Side-chain replacements in a nanobody against an Actinomycetota GST N-terminal domain-containing protein

The starting design was a 116-residue nanobody directed at a GST N-terminal domain-containing protein from Actinomycetota. All structures, and all gains, losses and ties in binding, were computed rather than measured.

Target sequence: MPKVVLYHAQGCHLCEKARAVLLETGQPFDEVDIAGDPQLEAAYREWLPVVEIDGERAFVYFVDPAAFRRKIAAQS

Starting design: EVQLVESGGGLVQPGRSLTLSCAASGFTVSEYPMGWYRQAPGKQRELVAAIKGRRTIYADSVKGRFTISRDNAKNSIYLQMNSLRPEDTALYYCAAIDLYRGEIYWGQGTQVTVSS

Backbone model:
Amino acid sequence: MPKVVLYHAQGCHLCEKARAVLLETGQPFDEVDIAGDPQLEAAYREWLPVVEIDGERAFVYFVDPAAFRRKIAAQS
Amino acid sequence: EVQLVESGGGLVQPGRSLTLSCAASGFTVSEYPMGWYRQAPGKQRELVAAIKGRRTIYADSVKGRFTISRDNAKNSIYLQMNSLRPEDTALYYCAAIDLYRGEIYWGQGTQVTVSS
């Protein structure tokens, strides 16, 4: 199964929209709140939301549901 | 009101270059993340490049060939596309990311066609 991680922070409205897309697809995913971790803040804050699939950046800012489903299918 | 107007698309031969422009109004380009997305026929819209401050990111398929830049005086962003390939054929969209409202504003798109 592909490992999907949503990087987010509280107050990020685009992160809420990305979460909704991932939930609608039914694909299991982990959420990582980047707040307070200097390495995560440096890597992700400017680009939130970030979705990684198997450790590789797949989506920044906007998650197209069809694109997500295609990437998941290709990695299974 | 936020408006984004792309220009600079066209038909070019493989190996050639194009520069896309996106003129913004209703906001200052330095205040928000800005980016270029593209959508090829029969495919979904994908990120090509984004810029925020001095930081940039690129899709792997365009790294080393495309460069995003910003000109604050003209309130515009650009995409320099070098070594164009047929797979770069797409409708290219400028995007502004309104993190406060959780919205993405899109332009109308400019067509780039790379063909012999």
């Amino acid at each position: 199964m592909p490992k999907v991680v949503l990087y987010h922070a509280q107050g990020c409205h685009l992160c809420e929209k990305a979460r909704a897309v991932l939930l609608e697809t039914g694909q299991p995913f982990d959420e990582v709140d980047i707040a307070g971790d200097p390495q995560l803040e440096a890597a992700y804050r400017e680009w939130l939301p970030v979705v990684e699939i198997d450790g590789e950046r797949a989506f920044v800012y906007f998650v197209d549901p069809a694109a997500f489903r295609r990437k998941i299918a290709a990695q299974s | 009101e936020v408006q984004l107007v792309e220009s600079g698309g066209g038909l070019v031969q493989p190996g050639r270059s194009l520069t896309l422009s996106c003129a913004a109004s209703g906001f200052t380009v330095s205040e928000y993340p800005m980016g270029w997305y593209r959508q090829a026929p029969g495919k979904q819209r994908e990120l090509v490049a984004a810029i925020k401050g001095r930081r940039t990111i690129y899709a792997d398929s365009v790294k080393g060939r495309f460069t995003i830049s910003r000109d604050n005086a003209k309130n515009s962003i650009y995409l320099q596309m070098n070594s164009l390939r047929p797979e770069d054929t797409a409708l290219y969209y400028c995007a502004a990311i309104d993190l406060y409202r959780g919205e993405i504003y899109w332009g109308q798109g400019t067509q780039v066609t790379v063909s012999s």

Residues are numbered sequentially along each chain, not by an antibody scheme. In the starting model, the binder's CDR2 lay against target A42, E46, W47, R57 and V60, while CDR3 met target L14, K17, Y61 and F62. CDR1 touched target Y61 through P33. The framework also took part, with binder Y37 and L47 at target V60, W106 on target F62, and Q44 on target A67.

1. Against the starting design, I57E in CDR2 likely lost on predicted binding. The isoleucine had rested on target W47 and V60, whereas the glutamate variant could not be placed reliably. A charge was probably costly beside this nonpolar patch.

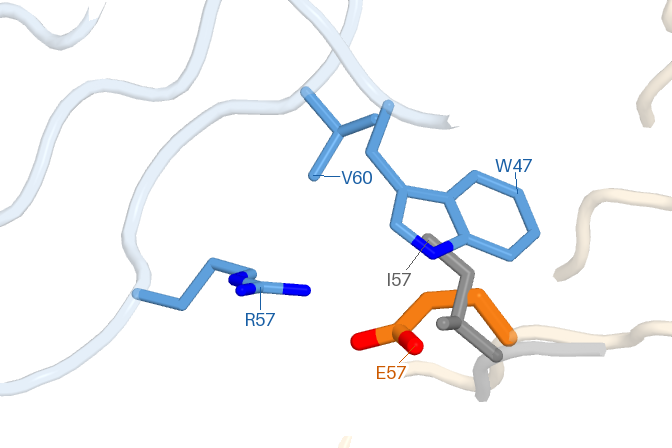
Binder replacement I57E, with the old side chain in gray, the new one in orange, and target W47, R57 and V60 in blue. Each close-up shows one of several predicted models, with close polar atoms joined by dashes; the description keeps to bonds found in a majority of the models.

2. For the binder carrying P33W in CDR1, the modelled association was disfavored relative to the starting design. Proline had sat against target Y61, and no dependable pose emerged with tryptophan. The indole may have been too large for that space.

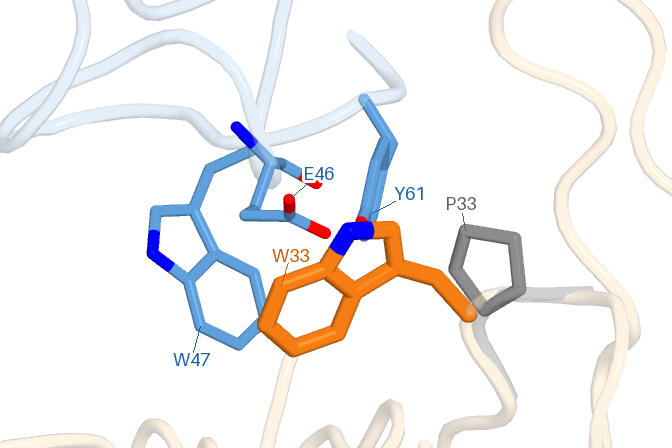
P33W, laid onto the earlier design's pose, with target E46, W47 and Y61.

3. The effect of K52R in CDR2 was to boost predicted binding. Lysine had formed a salt bridge with target E46 and touched W47. Arginine lay against both and hydrogen-bonded to the E46 backbone, suggesting that its broad guanidinium covered the site better while preserving the positive charge. K52R was carried forward.

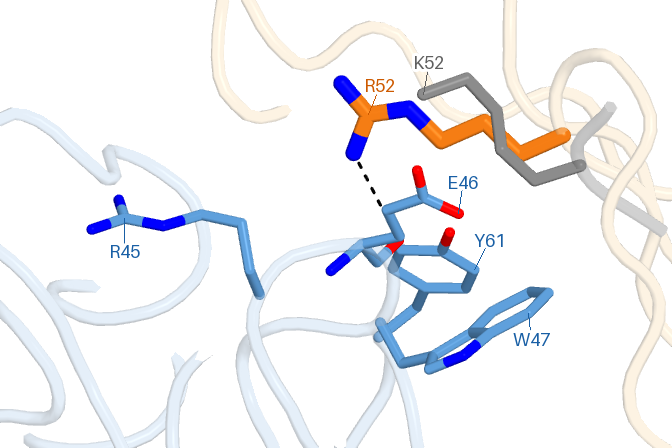
K52R beside target R45, E46, W47 and Y61.

4. Grafting R52Y onto the best design so far loosened its computed grip on the target. Tyrosine still touched target E46 but lost the backbone hydrogen bond and the contact with target W47. A new contact between binder Q44 and target D64 apparently did not compensate.

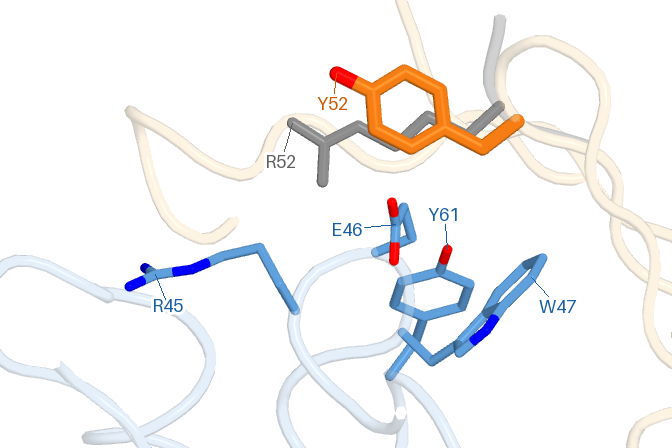
R52Y beside target R45, E46, W47 and Y61.

5. Against the best design so far, L99N in CDR3 likely tied on predicted binding. Leucine had only grazed target H13, L14 and Y61. Asparagine met target C12 and L14 and hydrogen-bonded to the backbone of H13, L14 and L48. These bonds may only have repaid the cost of removing water from the amide, and leucine was retained.

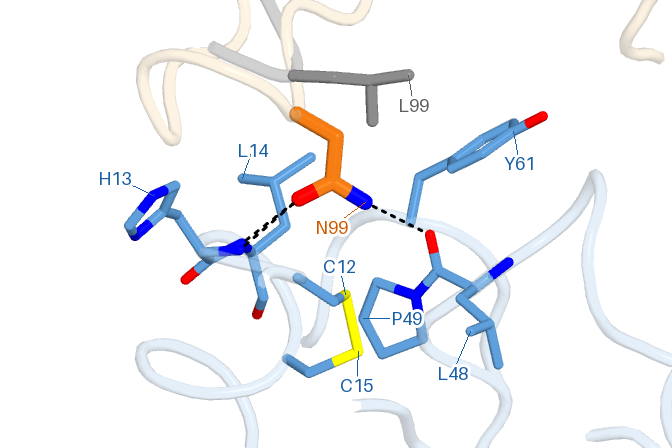
L99N among target C12, H13, L14, L48 and Y61.

6. For the binder carrying L99F, the computed association was strongly disfavored relative to the best design so far. Leucine's light contact with target H13, L14 and Y61 gave way to an uncertain placement. A rigid ring probably fitted poorly at a site bordered by polar backbone groups.

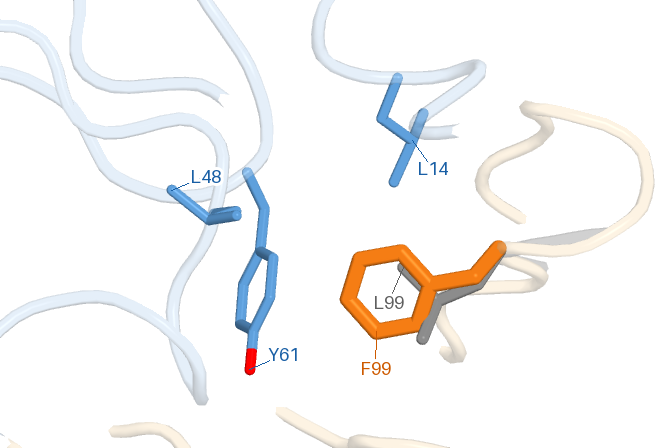
L99F with target L14, L48 and Y61.

7. What R52E did was sharply reduce predicted binding. Arginine had engaged target E46 and W47, but the glutamate variant had no well-defined pose. Repulsion from target E46 was a plausible cause, consistent with the milder loss for neutral tyrosine.

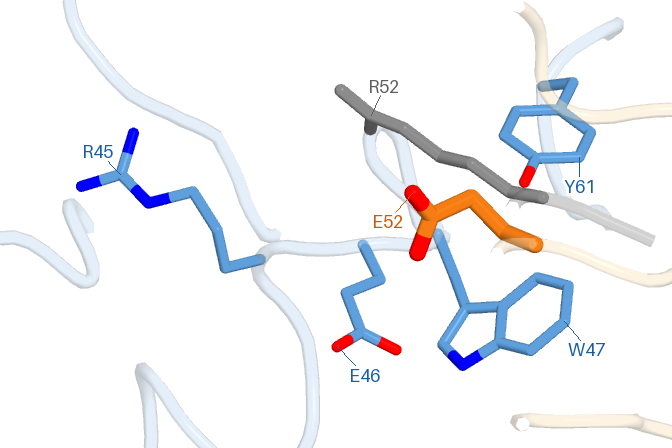
R52E beside target R45, E46, W47 and Y61.

8. Grafting L99R onto the best design so far improved its modelled grip. Where leucine had made only glancing contact, arginine lay along target L14, E46 and Y61 and hydrogen-bonded to the backbone of R45 and E46. Its own backbone also bonded to that of target H13 and L14. Binder R52 lost its hydrogen bond to target E46, and binder R55 its contact there, but bridging two target segments with a long, polar-tipped side chain seemed to outweigh this. L99R was kept.

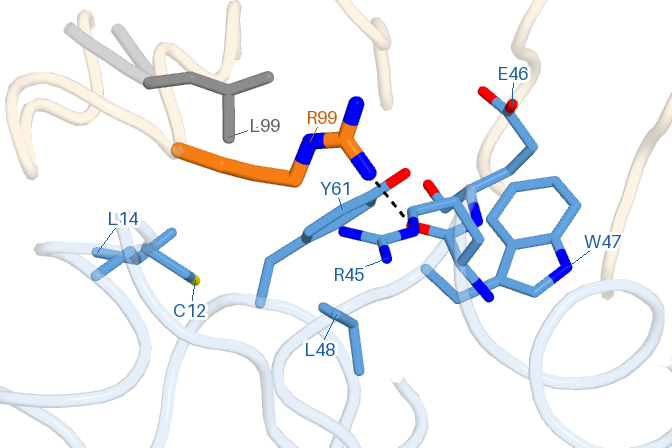
L99R among target L14, R45, E46 and Y61.

9. Against the best design so far, A50F in CDR2 likely lost heavily on predicted binding. Alanine had sat against target W47, and the variant could not be positioned with confidence. A space suited to a methyl group probably could not hold a phenyl ring.

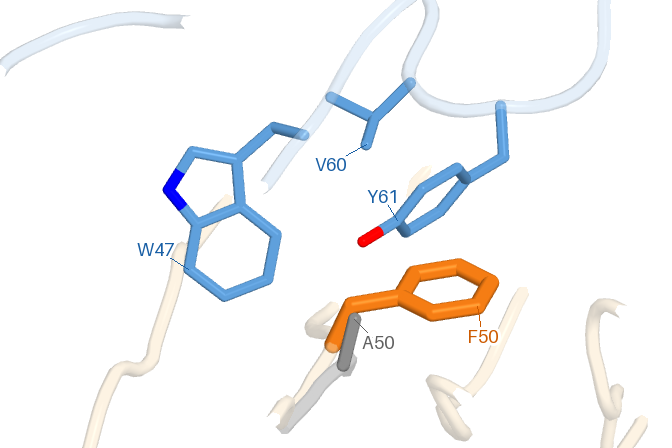
A50F with target W47, V60 and Y61.

10. For the binder carrying I57L, the predicted association was favored over that of the best design so far. Leucine kept the contact with target W47 and exchanged target V60 for target R57. Together with the glutamate result, this suggested a nonpolar site sensitive to side-chain branching. I57L was carried forward.

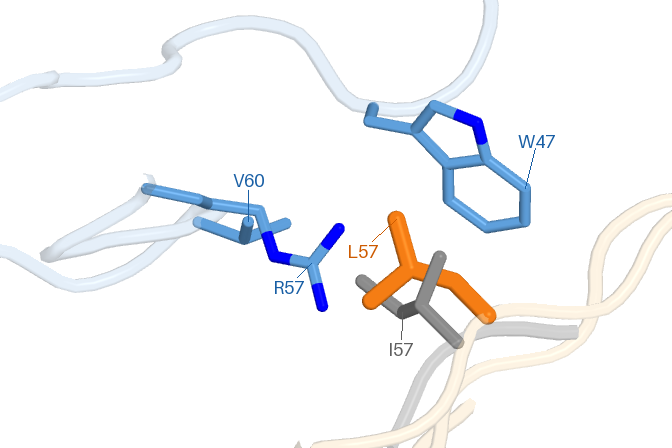
I57L with target W47, R57 and V60.

11. The effect of Y100S in CDR3 was to reduce computed binding greatly. Tyrosine had covered target G11, whereas serine made a backbone hydrogen bond to target H13. Binder R99 meanwhile lost its backbone pairing with target H13 and L14, so the ring may have helped hold the loop in register.

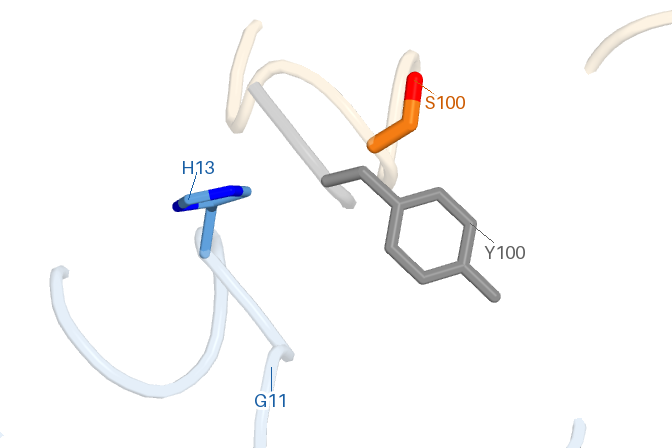
Y100S beside target G11 and H13.

12. Grafting G102M onto CDR3 of the best design so far greatly loosened its predicted grip. The glycine backbone had hydrogen-bonded to target K17, and methionine yielded no trustworthy pose. The loop may have passed too close to the target to admit a side chain.

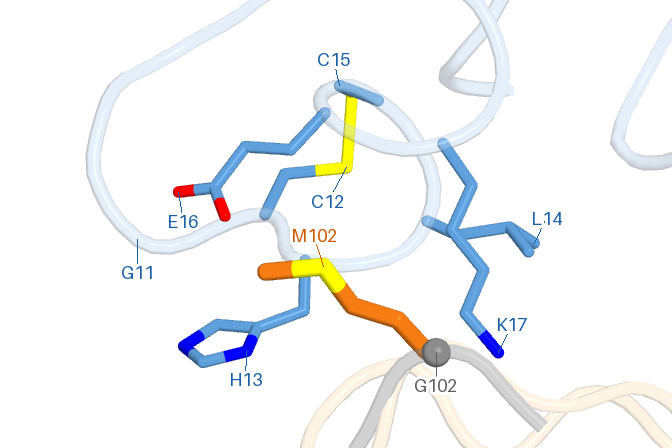
G102M, laid onto the earlier design's pose, with target residues G11 to K17.

13. Against the best design so far, I97L in CDR3 likely lost by a wide margin on modelled binding. Isoleucine had pressed on target Y61, while the leucine variant lacked a reliable placement. Beta-branching may have mattered, but the contacts did not explain so large an effect.

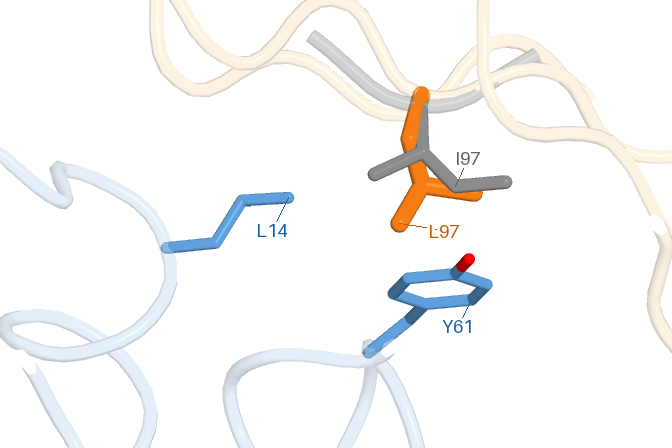
I97L with target L14 and Y61.

14. For the binder carrying P33Y, the computed association was strongly disfavored relative to the best design so far. Tyrosine kept the contact with target Y61 and added packing and a hydrogen bond to target E46. However, binder R52 lost the salt bridge it by then made with E46, and binder Y37 and Q44 lost their packing against target F62 and A66, respectively. As with tryptophan, the larger residue may have disturbed how the binder sat.

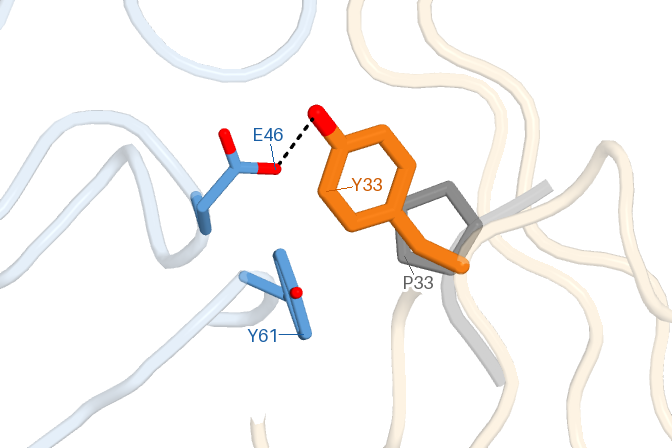
P33Y beside target E46 and Y61.

15. What R55L in CDR2 did was reduce predicted binding. Leucine touched target E46 and W47, as arginine had, but could not supply the hydrogen bond to the backbone of target A42. Losing that bond, or the positive charge near E46, apparently outweighed a salt bridge gained between binder E103 and target K17.

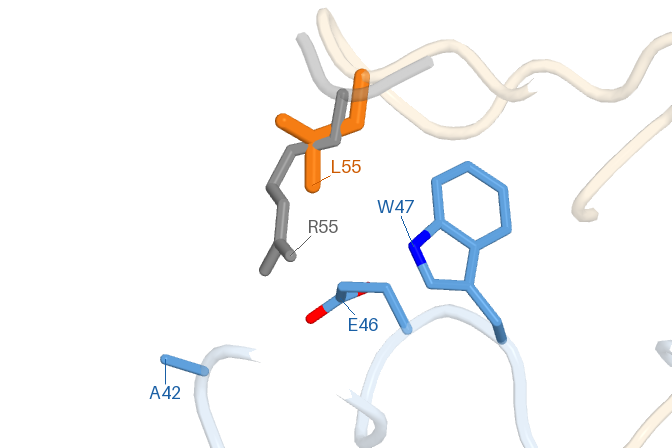
R55L with target A42, E46 and W47.

16. Grafting G102I onto the best design so far severely loosened its modelled grip. Glycine's backbone bond to target K17 gave way to an unresolved arrangement. A branched side chain probably crowded the site or restricted the loop's conformation.

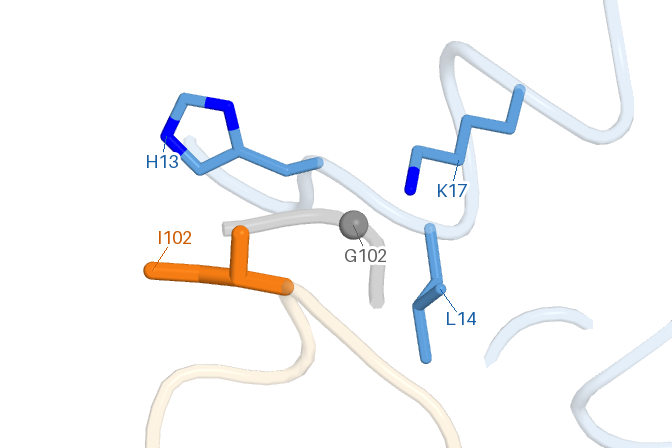
G102I beside target H13, L14 and K17.

17. Against the best design so far, G102K likely lost heavily on computed binding. Again no credible pose replaced the one in which glycine bonded to target K17. Charge repulsion may have contributed, but the similar losses with methionine and isoleucine pointed to a need for glycine's size or flexibility.

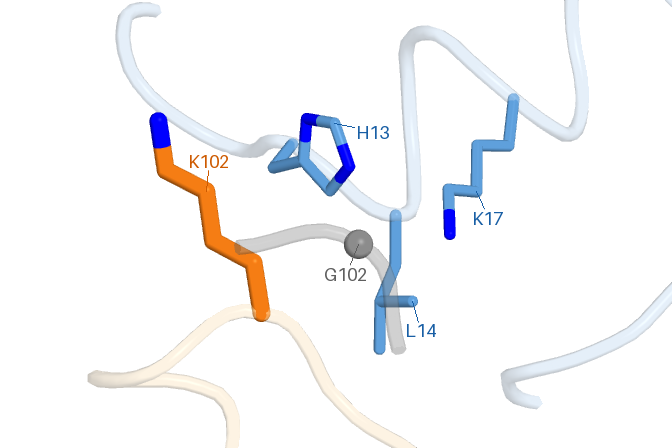
G102K beside target H13, L14 and K17.

18. For the binder carrying A59W in CDR2, the modelled association was favored over that of the best design so far. Alanine had scarcely reached target R57, whereas tryptophan spread along the target strand at R57, A58, F59 and V60. Binder Y37 also gained a hydrogen bond to the backbone of target F62. The indole appeared to cover previously unused surface, and A59W was kept.

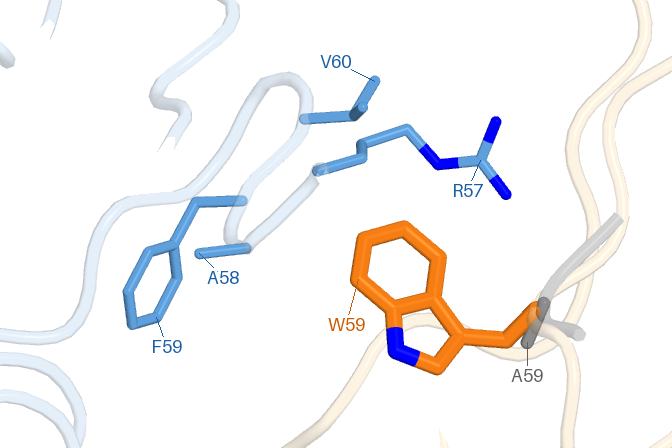
A59W along target R57, A58, F59 and V60.

19. The effect of W59Y was to reduce predicted binding sharply. Tyrosine made no lasting contact with the strand that tryptophan had covered. Binder Y37 lost its bond to target F62, and binder K63 came near the like-charged target R57. An aromatic ring alone seemed insufficient without the breadth of the indole.

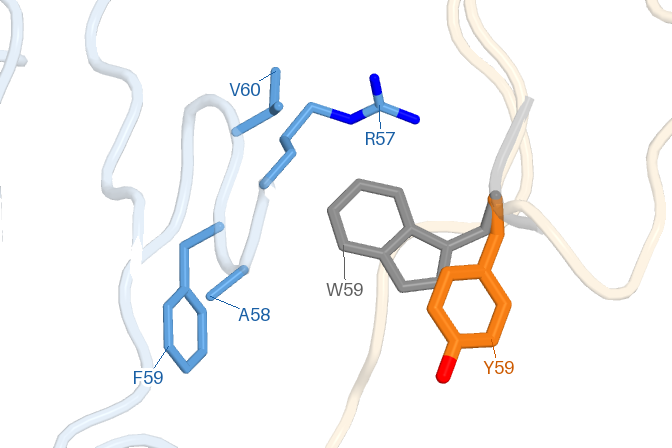
W59Y along target R57, A58, F59 and V60.

The best design overall was variant 18, carrying K52R/I57L/A59W/L99R. It was predicted to bind far better than the starting design, and its interface was modelled with confidence.

Final design: EVQLVESGGGLVQPGRSLTLSCAASGFTVSEYPMGWYRQAPGKQRELVAAIRGRRTLYWDSVKGRFTISRDNAKNSIYLQMNSLRPEDTALYYCAAIDRYRGEIYWGQGTQVTVSS

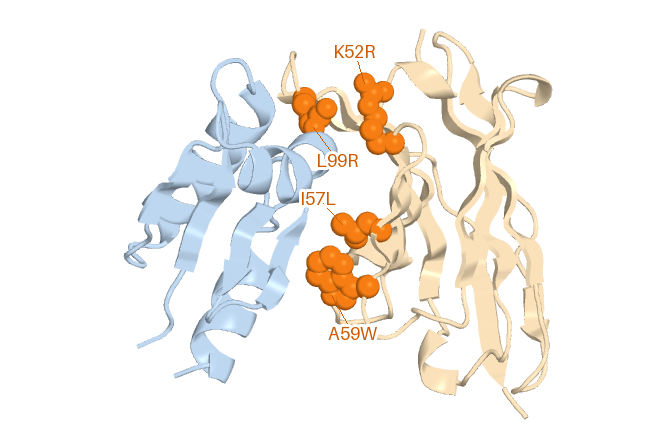
The whole final complex, with the target in pale blue, the binder in pale orange, and the side chains that differ from the start as orange spheres.

The predictions favored a binder that surrounded target E46 with positive, hydrogen-bonding side chains. Binder R52 paired with its carboxylate, R55 reached the backbone of target A42, and R99 linked target R45 and E46 to H13 and L14. The neighboring surface favored closely fitted nonpolar residues: binder A50 and L57 on target W47, W59 along the target strand from R57 to V60, and P33 and I97 on target Y61. In CDR3, Y100 and G102 appeared to support the backbone contacts. Binder Y37, Q44, L47, Y58, I104 and W106 completed the interface but were never varied.

The predictions argued against glutamate at binder positions 52 and 57, aromatic bulk at 33, 50, 52 and 99, loss of the arginine at 55, and large side chains in place of G102. They also disfavored shrinking W59 or Y100, and even exchanging isoleucine for leucine at 97, although the same exchange was favored at 57.